Side-chain chemistry at a nanobody interface with an ABM domain-containing protein

How should a binder meet a surface where opposite charges lie close together, next to small, weakly polar or nonpolar side chains? This is the problem posed by a largely helical site on an ABM domain-containing protein, approached here with a nanobody. All structures and effects on binding described here come from computation, not from measurement.

Target sequence: MIARIWRAAAARDKAALYQHHFATRVVPHLEAIDGFSGASLLRREVEGGTEVLALTLWQGLDSIRAFTGPDPDKAVVDPEAQAMLTAFDATAANYEVVVDIRQNVRGAVAAPQVERST

Starting nanobody: QLQLVESGGGLVQPGGSLRLSCEASGFTASDYLNYWYRQAPGKQRELVAFITDKGTIFYADSVKGRFTISRDNAKNTVYLQMNSLRPEDTAIYYCVTSRLVGGKREDYWGKGTPVTVSS

Here is the predicted structure of the unmutated complex.
Amino acid sequence: MIARIWRAAAARDKAALYQHHFATRVVPHLEAIDGFSGASLLRREVEGGTEVLALTLWQGLDSIRAFTGPDPDKAVVDPEAQAMLTAFDATAANYEVVVDIRQNVRGAVAAPQVERST
Amino acid sequence: QLQLVESGGGLVQPGGSLRLSCEASGFTASDYLNYWYRQAPGKQRELVAFITDKGTIFYADSVKGRFTISRDNAKNTVYLQMNSLRPEDTAIYYCVTSRLVGGKREDYWGKGTPVTVSS
Repeated sequence: MIARIWRAAAARDKAALYQHHFATRVVPHLEAIDGFSGASLLRREVEGGTEVLALTLWQGLDSIRAFTGPDPDKAVVDPEAQAMLTAFDATAANYEVVVDIRQNVRGAVAAPQVERST
Repeated sequence: QLQLVESGGGLVQPGGSLRLSCEASGFTASDYLNYWYRQAPGKQRELVAFITDKGTIFYADSVKGRFTISRDNAKNTVYLQMNSLRPEDTAIYYCVTSRLVGGKREDYWGKGTPVTVSS
């Protein structure tokens, strides 16, 4: 399993627009790729705005290449996303996951699902 | 030539129903992401619903339970069934298809079909 990390920055008033764009325009394309295993968009406030990290999980580099093309290190940043960001990395870092430990939160066992229609 | 043609818009009373159609030509719609957007006069464009190539469906909160997106692969057509229509659903409705080509996202927009909900 590979964790792919990409970093960008947004003005504070644009960060929510980017979050909406990621959830509705980026993630649906990722979910269509065989070997995509999950996504998290992380944010923190920094001097000058909001930093964001896209953390995506993949079965292997071949799955990532279905997203990126031949170079799995190349960032995929559409023009709409670029208009919401003040800066972004031209590359993403791909890490081998060597330890992967996740625990269920006991009080939240009954609510793991997002509403969907089929 | 890749084309999307919307139809089925019109004038309808509150509580009524309309079915919008989006016929794709020059490509197979089920191989891509298919979106419905709308834009009311003086407002920003908003997402209504999408269906993925894997059949995953999303609805905006404002239409959830009233609108249904579907696809007929034999007709290469995406539908939006709109029930229990309200005046705030008045907008131009756009069909959009989206794909990745060489790692770049490409969007194709229809011309739009107007929907008016008024007594």

Residues are numbered sequentially along each chain, not by an antibody scheme. In the starting model, the nanobody's CDR1 and CDR2 lie against the target helix spanning Thr24 to Ala32, while CDR3 reaches target Arg25, His29, Phe67, Asp78 and Glu80. Each variant is built from and compared with the parent, meaning the best design so far.

L33V+R99Y is predicted to bind less strongly than the parent. Leu33 in CDR1 rests on target Pro28 and His29, and Arg99 in CDR3 only grazes that histidine. The variant has no reliable modelled pose, so the loss cannot be traced to either mutation.

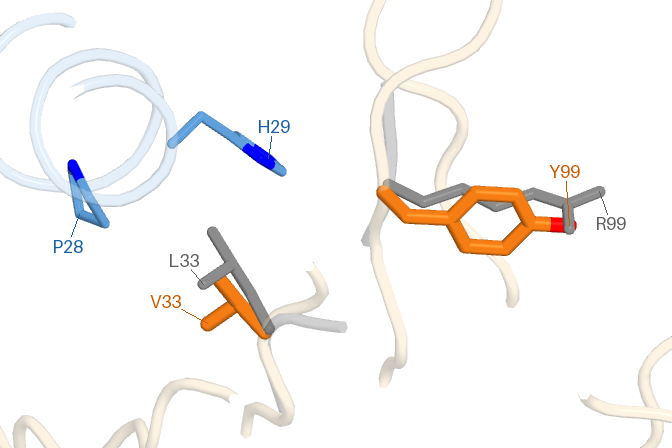
L33V+R99Y laid onto the parent's pose near target Pro28 and His29, with old side chains gray, new ones orange and target residues blue. Here and below, any dashes link polar atoms that lie close in one sampled model; a bond that most other predictions lack is treated as absent in the text.

With F50L+R105G in place, the binder is expected to underperform the parent. Phe50 in CDR2 covers target Thr24 and Pro28, while Arg105 in CDR3 forms salt bridges with target Asp78 and Glu80. The new pose is uncertain, but losing either the ring or the long charged side chain could be costly.

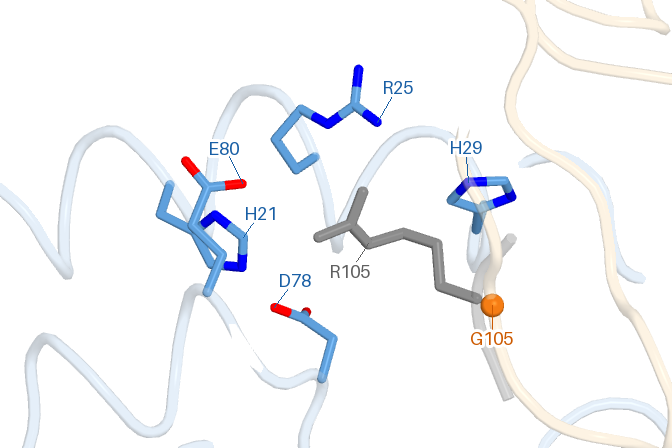
R105G overlaid on the parent's pose, with target His21, Arg25, His29, Asp78 and Glu80.

Introducing I57T lowers the predicted affinity. Threonine is smaller and more polar than isoleucine, but this CDR2 residue makes no consistent target contact in the parent, and the variant cannot be placed reliably. The contacts do not explain the result.

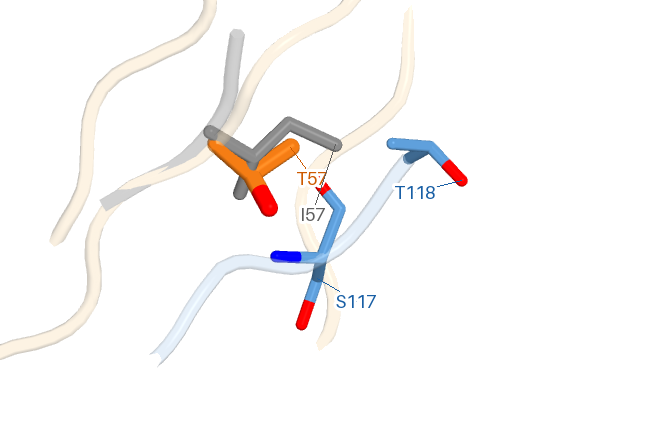
I57T overlaid on the parent's pose, with target Ser117 and Thr118.

Consider I57W+R105S, which leaves computed binding about the same. Binder Trp57 makes a backbone-to-backbone hydrogen bond with target Glu115 and leans on target Ser117. Binder Ser105 gives up the salt bridges but hydrogen-bonds to target Arg25, where arginine had brought two positive charges together. Gains and losses may cancel, and the parent is kept.

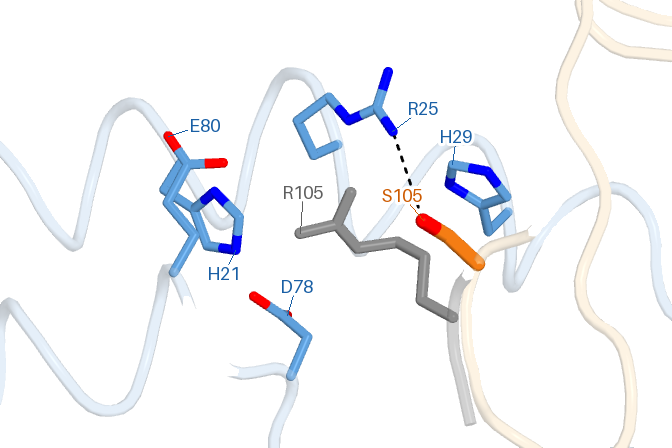
R105S among target His21, Arg25, His29, Asp78 and Glu80.

The R105Y variant is predicted to bind more strongly than the parent. Like arginine, tyrosine lies against target Arg25, His29 and Asp78, although the salt bridges are gone. Elsewhere, binder Tyr35 gains contact with target His29, and binder Tyr37 loses its hydrogen bond to target Arg25. A neutral ring probably suits this spot because it provides packing without repelling either charge. R105Y is carried forward.

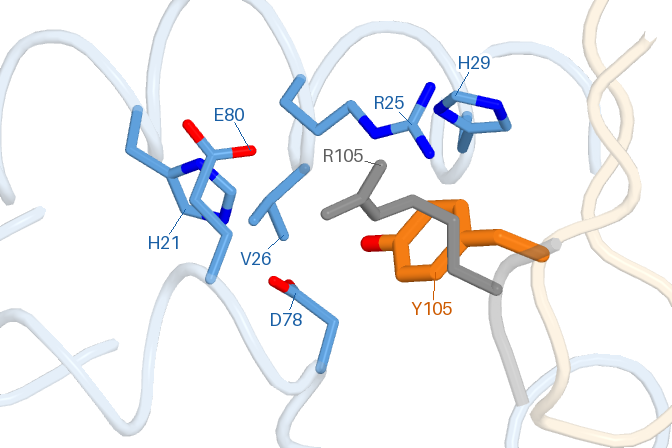
R105Y with target His21, Arg25, Val26, His29, Asp78 and Glu80.

Carrying F50G+Y105E, the binder falls far short of its new parent in predicted binding. No dependable pose emerges, but the pair removes both the ring over target Thr24 and Pro28 and the ring beside target Arg25 and His29.

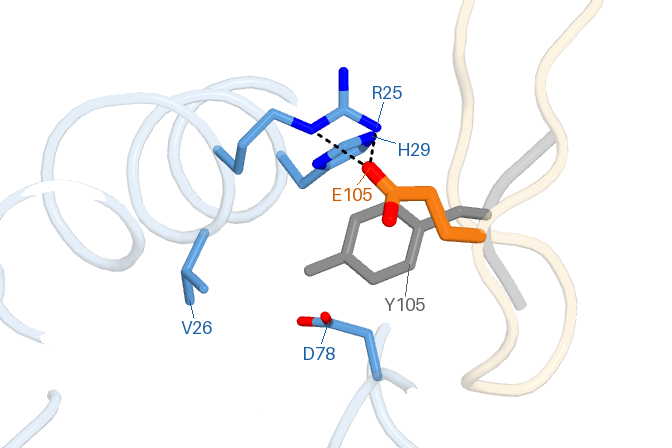
Y105E with target Arg25, Val26, His29 and Asp78.

Introducing Y105F keeps the modelled affinity about level. Phenylalanine retains the contacts with target Arg25, His29 and Asp78 and also touches target His21 and Val26. This suggests that the ring matters more than the hydroxyl. The parent keeps Tyr105.

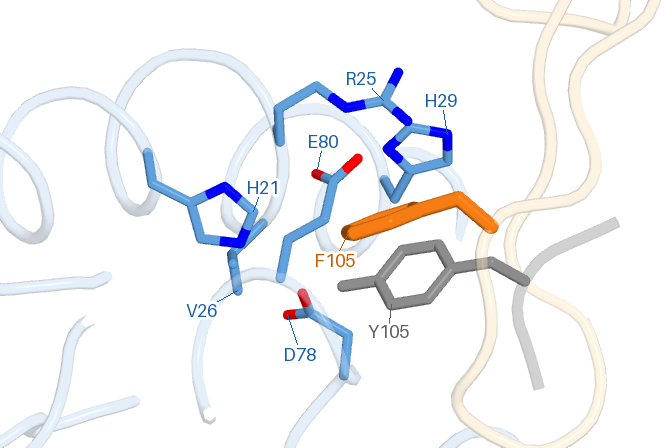
Y105F with target His21, Arg25, Val26, His29, Asp78 and Glu80.

Take K54I+D107A, which greatly worsens predicted binding. In the parent, Lys54 of CDR2 lies along target Glu31 and Ala32, and Asp107 of CDR3 forms a salt bridge with target Arg25. Losing that charge pair is a plausible cause, though the pose is unresolved and Ile54 may contribute.

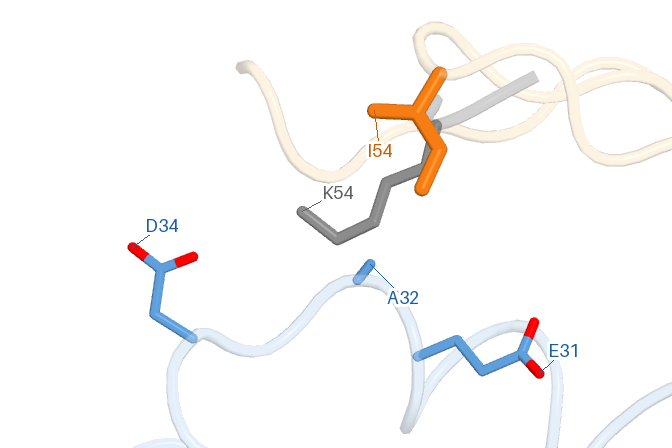
K54I overlaid on the parent's pose, with target Glu31, Ala32 and Asp34.

G102N+D107T is computed to bind far less strongly than the parent. Gly102 in CDR3 only brushes target Phe67, while a neutral threonine at binder position 107 cannot replace the salt bridge to target Arg25. There is again no trustworthy pose. Both large losses point toward Asp107, although neither isolates it.

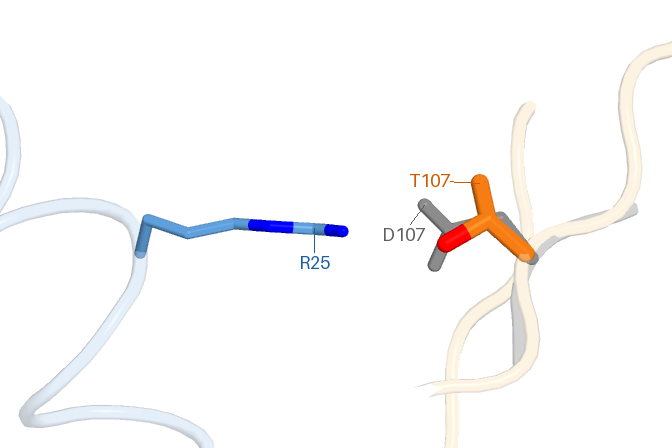
D107T overlaid on the parent's pose beside target Arg25.

With G103I+Y105R, the binder is predicted to trail the parent by a wide margin. Gly103 in CDR3 lightly touches target Phe67 and Val76, and a branched side chain might crowd or strain the loop. Arginine also replaces the ring next to target Arg25 with a like charge. Without a settled pose, both explanations are tentative.

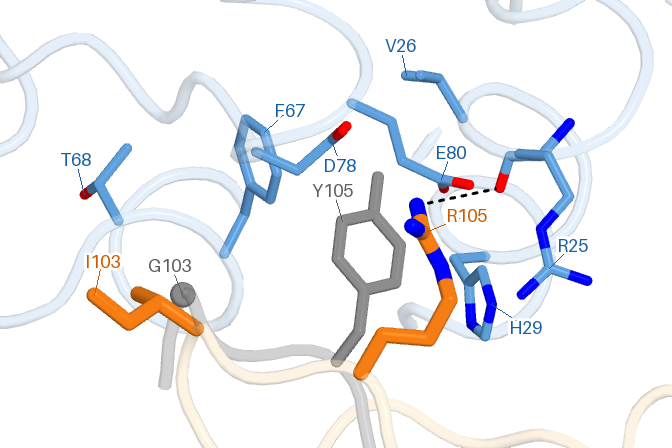
G103I+Y105R with target residues including Arg25, His29, Phe67 and Asp78.

Introducing F58Y+G102Y raises the predicted affinity. Position 58 in CDR2 contacts target Thr24 with either ring. Binder Tyr102 now rests on target Ala66 and Gly69, whereas glycine scarcely reached target Phe67, and binder Lys54 loses contact with target Glu31. The added CDR3 surface could explain the gain, but the mutations are not tested apart. Both are carried forward.

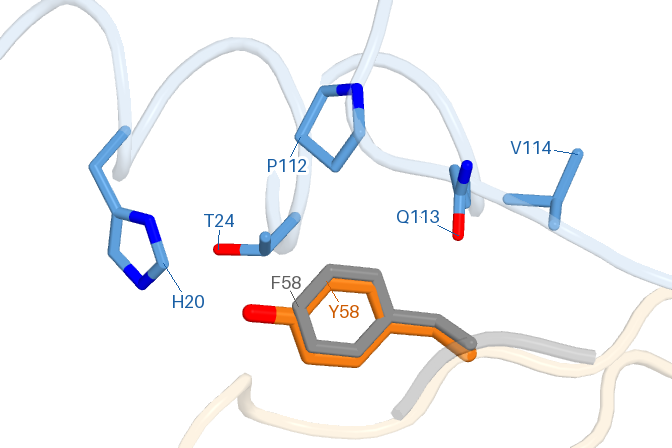
F58Y with target His20, Thr24, Pro112, Gln113 and Val114.

Consider F50G, which sharply weakens modelled binding. Glycine cannot cover target Thr24 and Pro28 as the ring does. Other contacts rearrange: binder Tyr37 gains a hydrogen bond to target Glu80, for example, while binder Tyr105 leaves target Arg25. This single mutation shows the importance of Phe50, which may also help to seat the neighbouring loops.

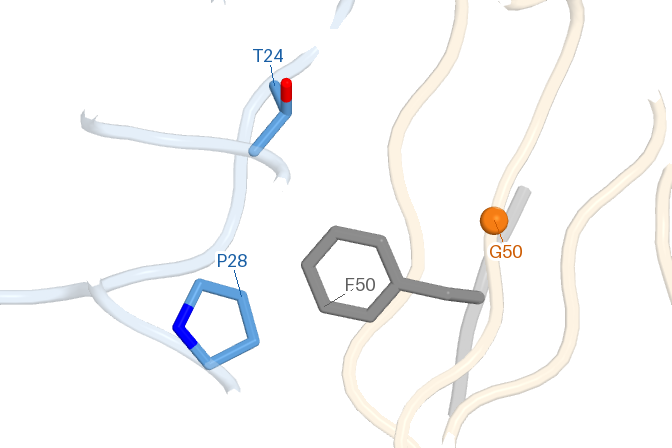
F50G opposite target Thr24 and Pro28.

The S98P+L100F variant is expected to bind less strongly than the parent. Ser98 in CDR3 hydrogen-bonds to target Arg25 and His29, whereas proline has no hydroxyl and hardly meets the arginine. At binder position 100, phenylalanine keeps target His29 but trades target Phe67 for Val76. Either the lost hydrogen bonds or the shifted packing could be responsible.

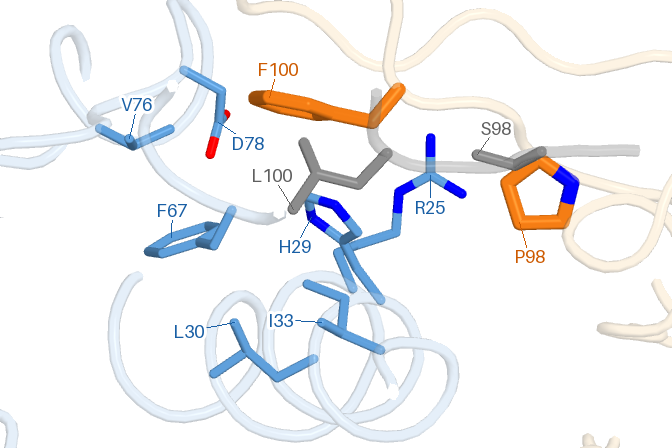
S98P+L100F with target residues including Arg25, His29, Phe67 and Val76.

With L33V+D53T in place, the binder is predicted to outperform the parent. Binder Val33 keeps the contacts with target Pro28 and His29, and Thr53 in CDR2 keeps target Ala32. Nearby, binder Thr52 gains contact with target Pro28 and a hydrogen bond to target Glu31, which binder Lys54 touches again. A shorter side chain and one less negative charge may let CDR2 settle against the helix. Both mutations are carried forward, including L33V, which earlier belonged to a losing pair.

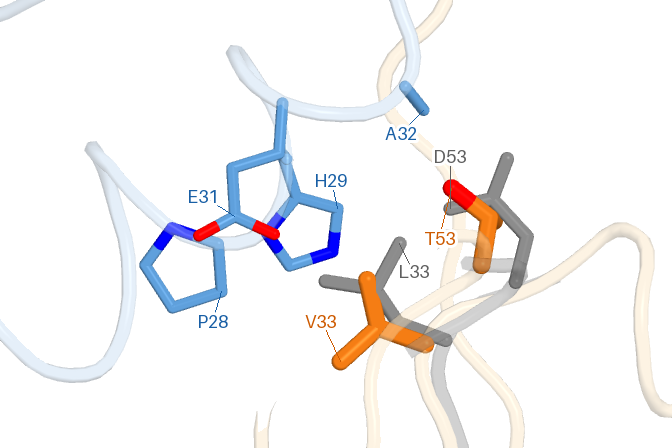
L33V+D53T with target Pro28, His29, Glu31 and Ala32.

Introducing Y105E alone lowers the computed affinity. Glutamate forms a salt bridge with target Arg25 and still touches target His29, but it sits near the negative target Asp78. This mirrors arginine at the same position: either charge finds a partner and a likely repulsion together.

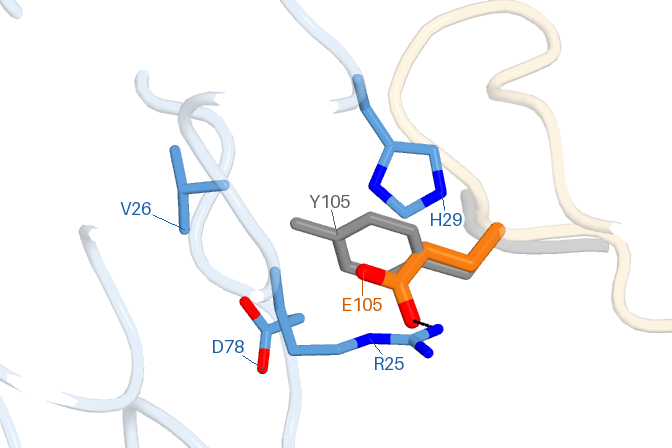
Y105E among target Arg25, Val26, His29 and Asp78.

Take R99V+Y105Q, which worsens predicted binding. Binder position 99 skims target His29 before and after. Gln105 makes only glancing contact with target Arg25 and His29, and binder Ser98 loses its hydrogen bond to that arginine. Neutrality alone seems not to replace the ring, although R99V may share the cost.

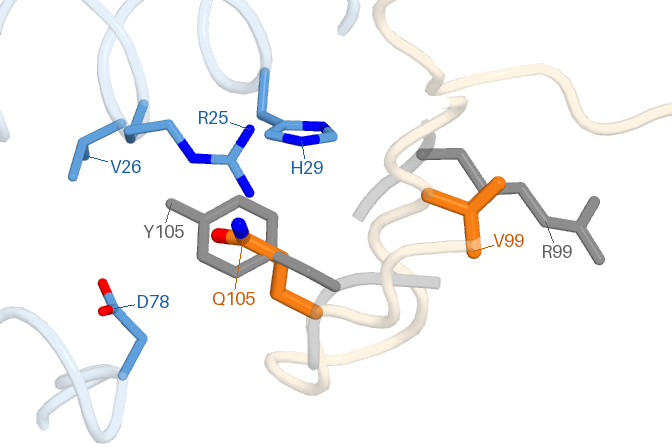
R99V+Y105Q with target Arg25, Val26, His29 and Asp78.

F50D+L100I is predicted to bind far more weakly than the parent. Aspartate puts a charge where a ring covered target Thr24 and Pro28, and isoleucine reshapes the side chain that met target His29 and Phe67. The pose is uncertain, but the loss agrees with the effect of F50G.

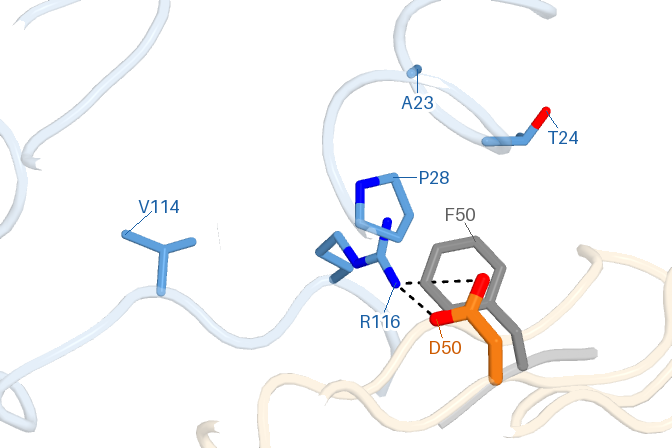
F50D with target Ala23, Thr24, Pro28, Val114 and Arg116.

With I51F+I57L, the binder roughly matches the parent in modelled binding. In CDR2, Phe51 rests more fully on target Ser117 than isoleucine did, and Leu57 preserves the parent's backbone hydrogen bond with target Glu115. Binder Lys64 also gains a hydrogen bond to target Gln113. The extra contacts bring no clear benefit, so the parent stays.

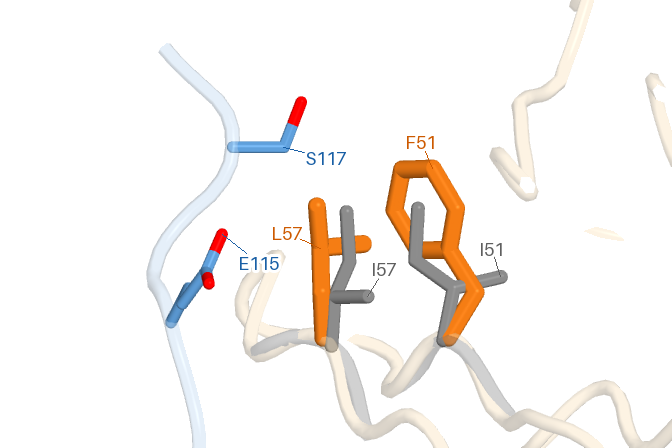
I51F+I57L with target Glu115 and Ser117.

The best design overall is L33V+D53T+F58Y+G102Y+R105Y. It is predicted to bind far better than the starting nanobody, and its interface is modelled with confidence.

Final nanobody: QLQLVESGGGLVQPGGSLRLSCEASGFTASDYVNYWYRQAPGKQRELVAFITTKGTIYYADSVKGRFTISRDNAKNTVYLQMNSLRPEDTAIYYCVTSRLVYGKYEDYWGKGTPVTVSS

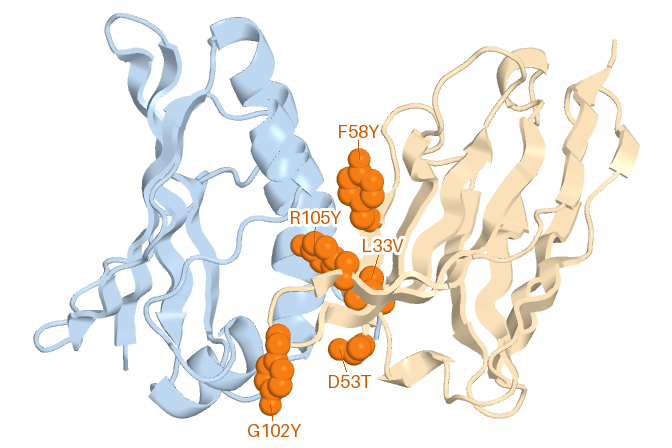
The final complex, with the target pale blue, the binder pale orange and side chains that differ from the start as orange spheres.

For this target, the predictions favor aromatic rings at two binder positions: phenylalanine at 50, over target Thr24 and Pro28, and tyrosine or phenylalanine at 105, against target Arg25, His29 and Asp78. Evidence from paired mutations also supports keeping binder Asp107 as the counter-charge to target Arg25, and binder Ser98 as a small hydrogen-bonding partner for target Arg25 and His29.

Around this core, the models prefer the binder pair Val33 and Thr53 along the helix, and the pair Tyr58 and Tyr102, which reach target Thr24 and Ala66 respectively. Binder position 57, whose backbone pairs with target Glu115, appears to accept large hydrophobic side chains more readily than threonine. The predictions argue against removing the ring at 50, putting either charge at 105, or giving up the polar contacts of 98 and 107.